Student: The target site has an arginine on a strand, its long, charged side chain set among hydrophobic neighbours. The target is large ribosomal subunit protein uL23 from Candidatus Amesbacteria, possibly just one domain, and the binder is a nanobody.

Target: MILIRPIISEKSVSEAGKKKYTFQVEVSANKTQVKKAVEKAFDVKVVSVQTIVVPGKTYRTGKKWLISQKSDWKKAIVTVAGDKTIDLFEVGKSEK

Starting nanobody: EVQLVESGGGLVQAGGSLRLSCVASGISISGGSLAWYRQPPGNERDWVATIIGDSIGYADSVKGRFTVSRDNAKNTLYLQMNSLEPEDTATYYCWDYKNRIWGQGTLVTVSS

Co-folded model of the target and the binder:
């Protein structure tokens, strides 16, 4: 399992207009695995993959011990060739 | 029109299991991108699991205990929840990424 979820934010939605799609991926995933997973899931041609490991952080306040730790996670920015799109990144519609 | 209807929630003792169902209409779940979210009482809605094609992702808090599957013949997404803990108490929602549609939710209560 390579693709974990789409990452939906103002930035990622903006990048989707440029055929750049952002996913959370397994930390162990390499660019080739991400490319293959996206091409299979969405029937698109991937021309590049950029991966970024986002560190989990622990913050300690001066008033008390706080343990706030998220695991490291990896995001992948996938650029798609041609005129096919991945339409999971449209935002602004209200669902009730 | 797209509808998602969750069911299978209820009261269960800690350590127990439940299977939730999300029945879709108006779309085919085959090849779809869907997710499970949950909203604990008095808290924000949290991501639980996502299915994208053959890829399934889980939140760290449920990995190894929860399993997502789909039954294309019944147009249904499942969430098998094992080794339930009181912290799993929440209303569970099905989400369709493409149409941005929530179901109405199904309540799961895990007692100690």
């Amino acid at each position: 399992m390579i693709l974990i979820r789409p990452i939906i934010s103002e930035k990622s939605v903006s990048e989707a207009g440029k055929k750049k799609y952002t996913f959370q991926v397994e930390v162990s995933a390499n660019k080739t695995q991400v490319k293959k997973a996206v091409e299979k899931a969405f029937d698109v041609k991937v021309v590049s993959v950029q991966t970024i490991v986002v560190p989990g952080k622990t913050y300690r306040t001066g008033k008390k011990w706080l343990i706030s730790q998220k695991s490291d996670w990896k995001k992948a920015i996938v650029t798609v060739a041609g005129d096919k799109t991945i339409d999971l990144f449209e935002v602004g519609k209200s669902e009730k | 029109e797209v509808q998602l209807v969750e069911s299978g929630g209820g009261l269960v003792q800690a350590g127990g299991s439940l299977r939730l169902s999300c029945v879709a209409s108006g779309i085919s779940i085959s090849g779809g991108s869907l997710a499970w979210y949950r909203q604990p009482p008095g808290n924000e809605r949290d991501w639980v699991a996502t299915i994208i094609g053959d890829s399934i992702g889980y939140a760290d808090s449920v990995k190894g205990r929860f399993t997502v599957s789909r039954d294309n013949a019944k147009n249904t997404l499942y969430l098998q929840m094992n080794s339930l803990e009181p912290e799993d108490t929440a209303t569970y929602y099905c989400w369709d990424y493409k149409n941005r549609i929530w179901g109405q939710g199904t309540l799961v209560t895990v007692s100690s």

Where does that arginine fit in?

Tutor: It is target R5, which lies against binder W47, T50 and I52. Numbering runs sequentially along each chain, with no antibody scheme. All structures and changes in binding here are predictions, not measurements.

Student: What about I to G at position 52 in CDR2, with Y to D at position 97 in CDR3?

Tutor: The calculation strongly disfavors this candidate and finds no reliable pose. Binder I52 rests against target L3, R5, F23 and F42, and binder Y97 against P6 and L88. Stripping one side chain and charging the other probably spoils this hydrophobic fit, though their effects cannot be separated.

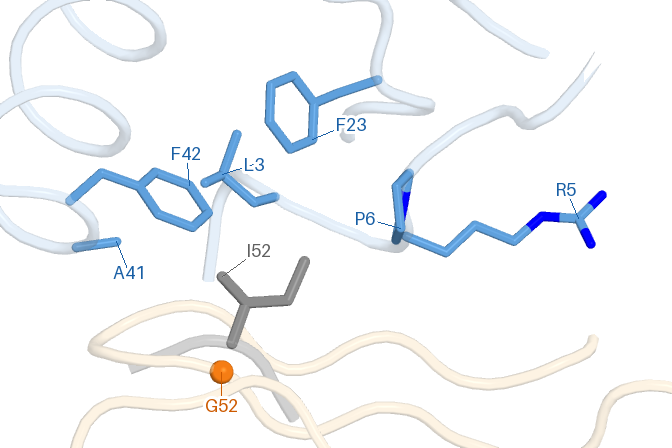
I to G at position 52, overlaid on the parent pose near target L3, R5, F23 and F42, with the old side chain gray, the new orange and the target blue. The close-ups each come from a single predicted structure, whose polar contacts are dashed; the text goes by what most predictions agree on, which may be fewer bonds.

Student: And S to D at position 33 in CDR1, with Y to K at position 97?

Tutor: These are expected to hurt badly, leaving the binding mode uncertain. Both original residues touch target L88. Charges may be unwelcome beside that leucine, but either mutation could be responsible.

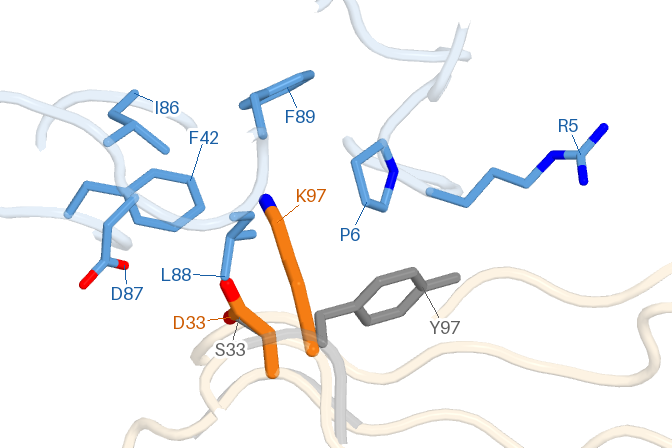
S to D at position 33 and Y to K at position 97, overlaid on the parent pose near target P6 and L88.

Student: What does I to L at position 52 do alone?

Tutor: Predicted binding is essentially unchanged. Leucine keeps isoleucine's partners and adds target P6, while binder I56 loses touch with target M1. A similar hydrophobic side chain seems to serve equally well, and the parent sequence stays.

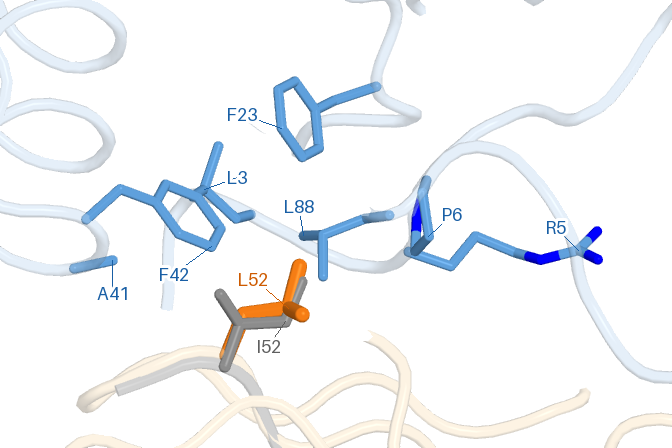
I to L at position 52, among target L3, R5, P6, F23 and F42.

Student: How about D to Q at position 54 in CDR2, with Y to W at position 97?

Tutor: The pair is disfavored by the calculation. Binder D54's salt bridge to target K40 becomes a hydrogen bond from neutral glutamine. Tryptophan keeps target P6 but trades L88 for I8. Either the lost charge pairing or the shifted ring could account for the cost.

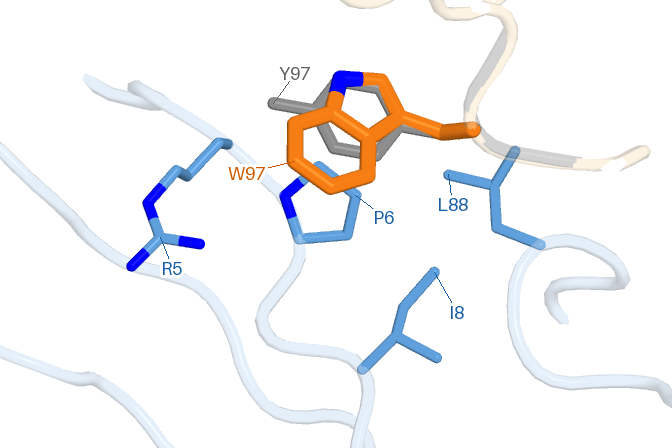
Y to W at position 97 near target P6, I8 and L88, with the old binder overlaid on the new pose.

Student: Suppose we take R to E at position 100, in CDR3?

Tutor: That is expected to hurt. Binder R100 hydrogen-bonds to the backbone of target E90, lies along E90, K93 and E95, and forms a salt bridge with E95. Glutamate touches only V91. It cannot donate that hydrogen bond, and its charge probably suits this acidic stretch poorly.

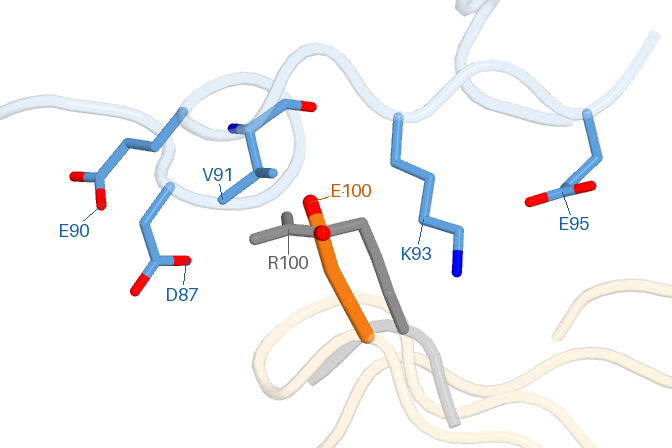
R to E at position 100, near target E90, V91, K93 and E95.

Student: And I to T at position 56, in CDR2?

Tutor: The calculation favors it, so it enters the parent sequence. Isoleucine lies against target M1, whereas the smaller, more polar threonine only grazes M1 and L3. Binder I52 also picks up target P6. Perhaps the loop settles better, though the contacts do not establish why.

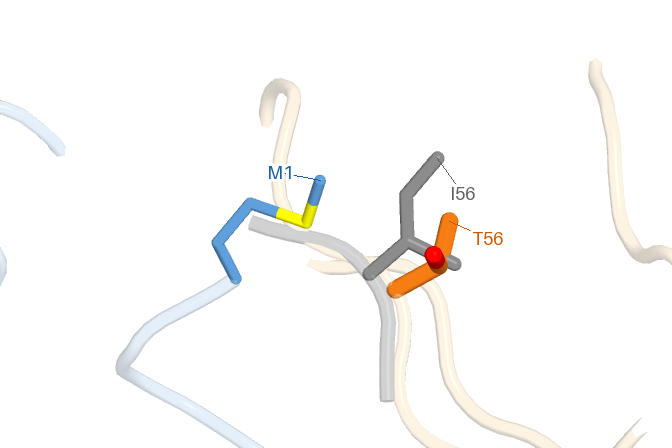
I to T at position 56, beside target M1.

Student: What happens with Y to F at position 97?

Tutor: It is expected to hurt. In the current parent, tyrosine touches target P6, while phenylalanine touches both P6 and L88. The contacts therefore do not explain the loss. The missing hydroxyl may matter, but no hydrogen bond to the target shows how.

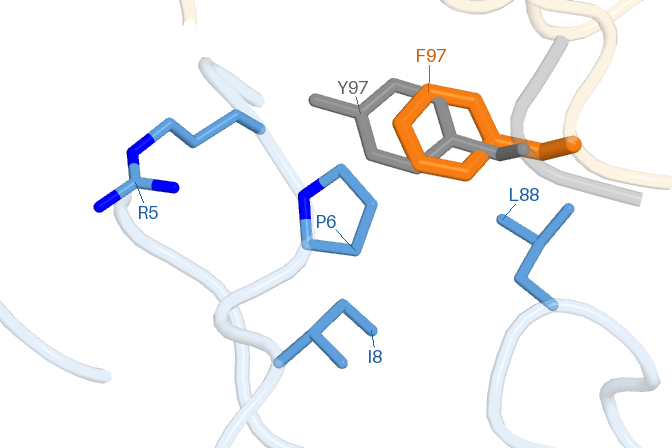
Y to F at position 97, near target P6, I8 and L88.

Student: How does K to Y at position 98, in CDR3, fare?

Tutor: The calculation disfavors it. Binder K98 lies against target D87 and forms a salt bridge with it. Tyrosine keeps the contact but has no positive charge, which suggests that touching this aspartate is not enough.

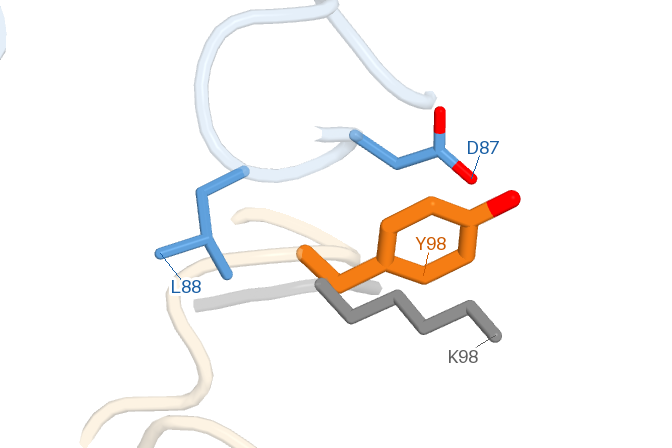
K to Y at position 98, near target D87 and L88.

Student: What about T to R at position 50 and I to M at position 52, both in CDR2?

Tutor: Together they are expected to hurt greatly, and no dependable pose emerges. Binder T50 sits against target R5, so arginine would bring bulk and like charge there. Methionine also reshapes the packing against target L3, R5, P6 and F42, so the blame cannot be assigned.

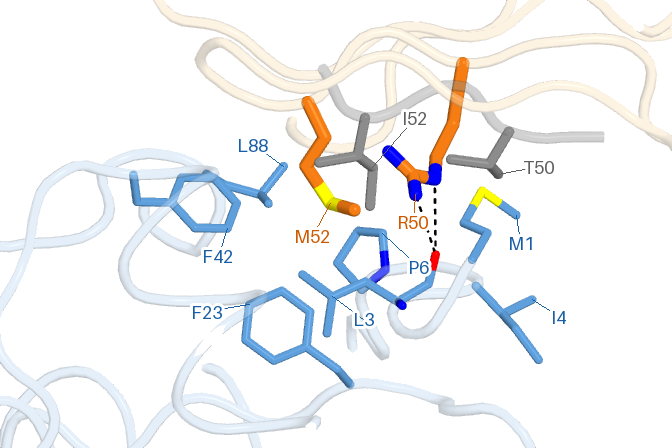
T to R at position 50 and I to M at position 52, near target L3, I4, P6 and F42.

Student: And S to Q at position 55, in the same loop?

Tutor: This is expected to help, and it is carried forward. Serine hydrogen-bonds to the backbone of target L3. Glutamine bonds to the backbones of both I2 and L3 and rests against M1 and L3, while binder Y97 gains target I8. A longer side chain with an amide that can donate and accept hydrogen bonds seems well suited to this accessible backbone.

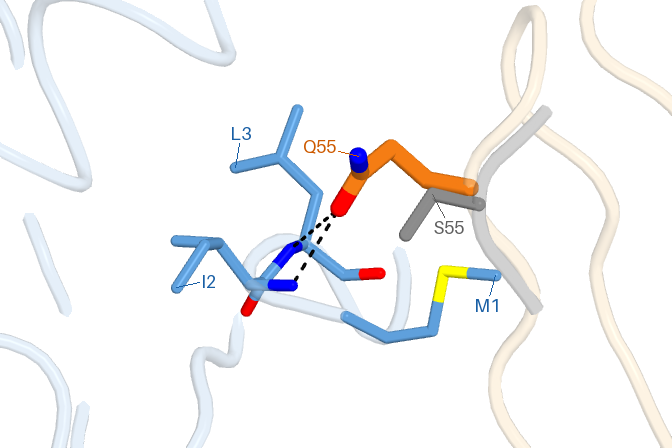
S to Q at position 55, alongside target M1, I2 and L3.

Student: What of T to L at position 50, with T to I at position 56?

Tutor: This candidate is heavily disfavored by the calculation, with no trustworthy pose. The parent has T50 against target R5 and T56 brushing M1 and L3. Since the starting design accommodates I56, crowding by leucine is a reasonable suspicion, but that mutation is not tested alone.

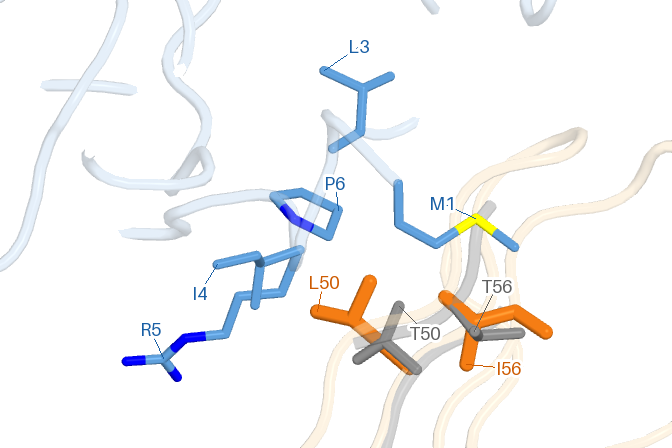
T to L at position 50 and T to I at position 56, overlaid on the parent pose near target M1, L3 and R5.

Student: How about N to R at position 99 with R to K at position 100, in CDR3?

Tutor: The pair is favored by the calculation, and both join the parent sequence. Neither residue at 99 makes a lasting target contact. By now binder R100 hydrogen-bonds to the backbones of target L88 and E90; lysine keeps those bonds and adds contact with G92. Its slimmer tip may fit better, though the added charge at 99 could also contribute.

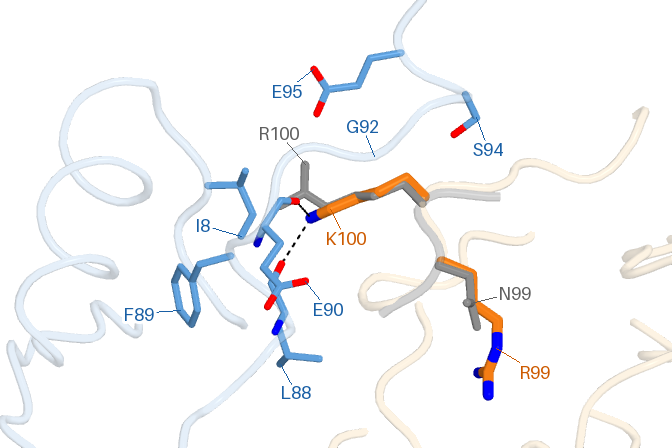
N to R at position 99 and R to K at position 100, near target L88, E90 and G92.

Student: And Y to E at position 97?

Tutor: Expect it to hurt predicted binding. Tyrosine now spans target P6, I8 and L88, while glutamate retains only P6. Binder I52 also loses target L3 and F23. A carboxylate seems a poor substitute for a ring on this nonpolar surface.

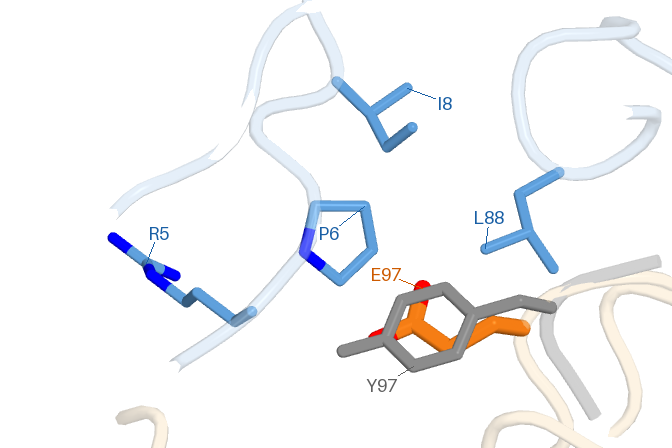
Y to E at position 97, near target P6, I8 and L88.

Student: What does R to H at position 99 change?

Tutor: The calculation is about indifferent, so R99 stays. Neither side chain engages the target steadily. This hints that a full positive charge is unnecessary here and that K100 may underlie the earlier gain, without proving it.

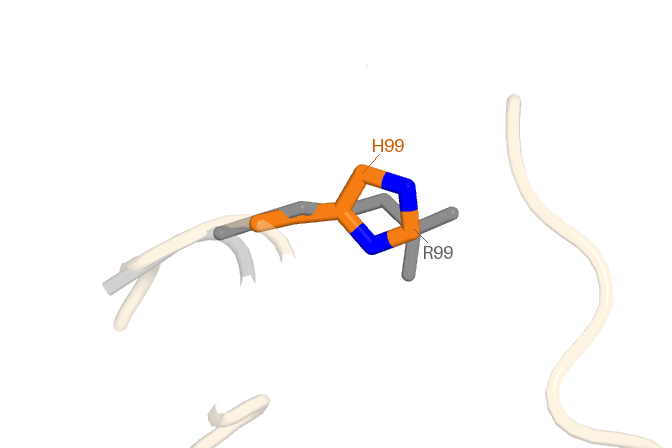
R to H at position 99, with no target residue close enough to be drawn.

Student: What about S to R at position 33?

Tutor: It is disfavored by the calculation. Arginine keeps serine's contact with target L88, reaches F42 and hydrogen-bonds to the backbone of A41. However, binder I52 loses target L3, R5 and F23. The long side chain apparently makes its own contacts at the expense of that packing.

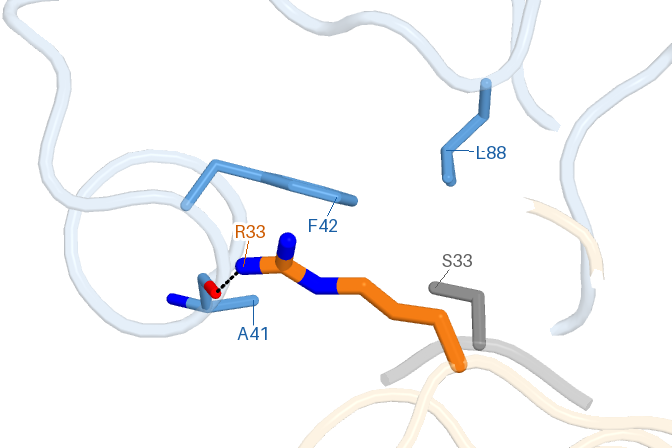
S to R at position 33, near target A41, F42 and L88.

Student: And G to V at position 57, in CDR2?

Tutor: It is expected to hurt severely, and the complex can no longer be placed with confidence. Binder G57 just skims target L3 and I4. There may be no room for a branched side chain, or the binder may need glycine's backbone flexibility.

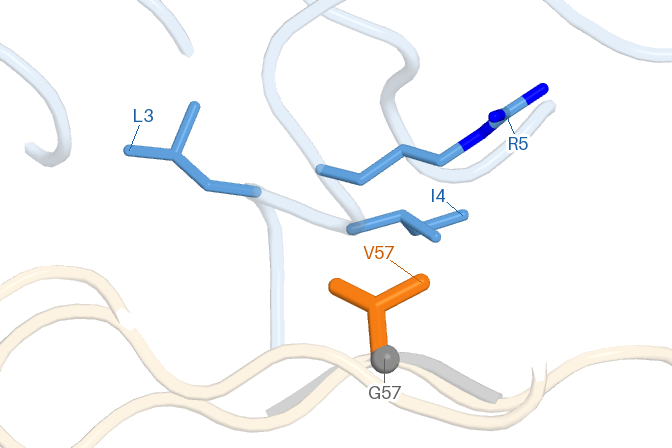
G to V at position 57, overlaid on the parent pose near target L3, I4 and R5.

Student: How does K to M at position 98 come out?

Tutor: The calculation disfavors it. Methionine resembles lysine in reach but is uncharged; it loses the salt bridge to target D87 and only brushes L88. Together with the tyrosine result, this points to charge as what matters.

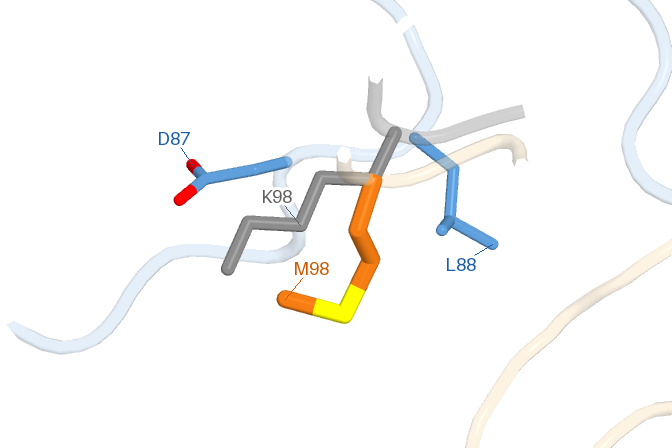
K to M at position 98, near target D87 and L88.

Student: Which design is best overall, then?

Tutor: The one carrying S to Q at position 55, I to T at position 56, N to R at position 99 and R to K at position 100. It is strongly favored over the start, with a confidently modelled interface.

Final sequence: EVQLVESGGGLVQAGGSLRLSCVASGISISGGSLAWYRQPPGNERDWVATIIGDQTGYADSVKGRFTVSRDNAKNTLYLQMNSLEPEDTATYYCWDYKRKIWGQGTLVTVSS

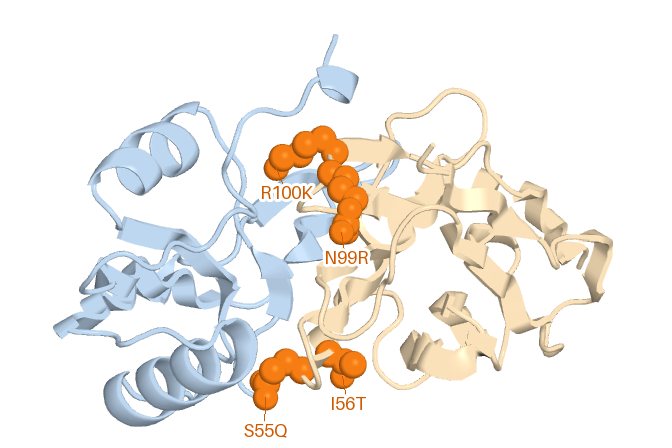
The whole final complex, with the target pale blue, the binder pale orange and side chains that differ from the start as orange spheres.

Student: So what does this target want from a binder?

Tutor: The predictions favor a largely hydrophobic centre. Binder position 52 takes isoleucine or leucine against target L3, R5, P6, F23 and F42. Tyrosine at 97 covers P6, I8 and L88, and even phenylalanine falls short. Framework W47 lies on I4 and R5, though it is never varied.

Around that centre, they favor glutamine at binder position 55 for the backbone of target I2 and L3, threonine beside it at 56, and a positive charge at 98 for D87. Lysine at 100, introduced with R99, donates hydrogen bonds to the backbone of L88 and E90, while 99 itself seems permissive. Binder D54 pairs with target K40, though its contribution is not isolated.

They argue against acidic residues at binder positions 97 and 100, losing the charge at 98, and added bulk at 33 or 57. Larger residues at 50, beside target R5, look risky too, although both appear only in paired mutations.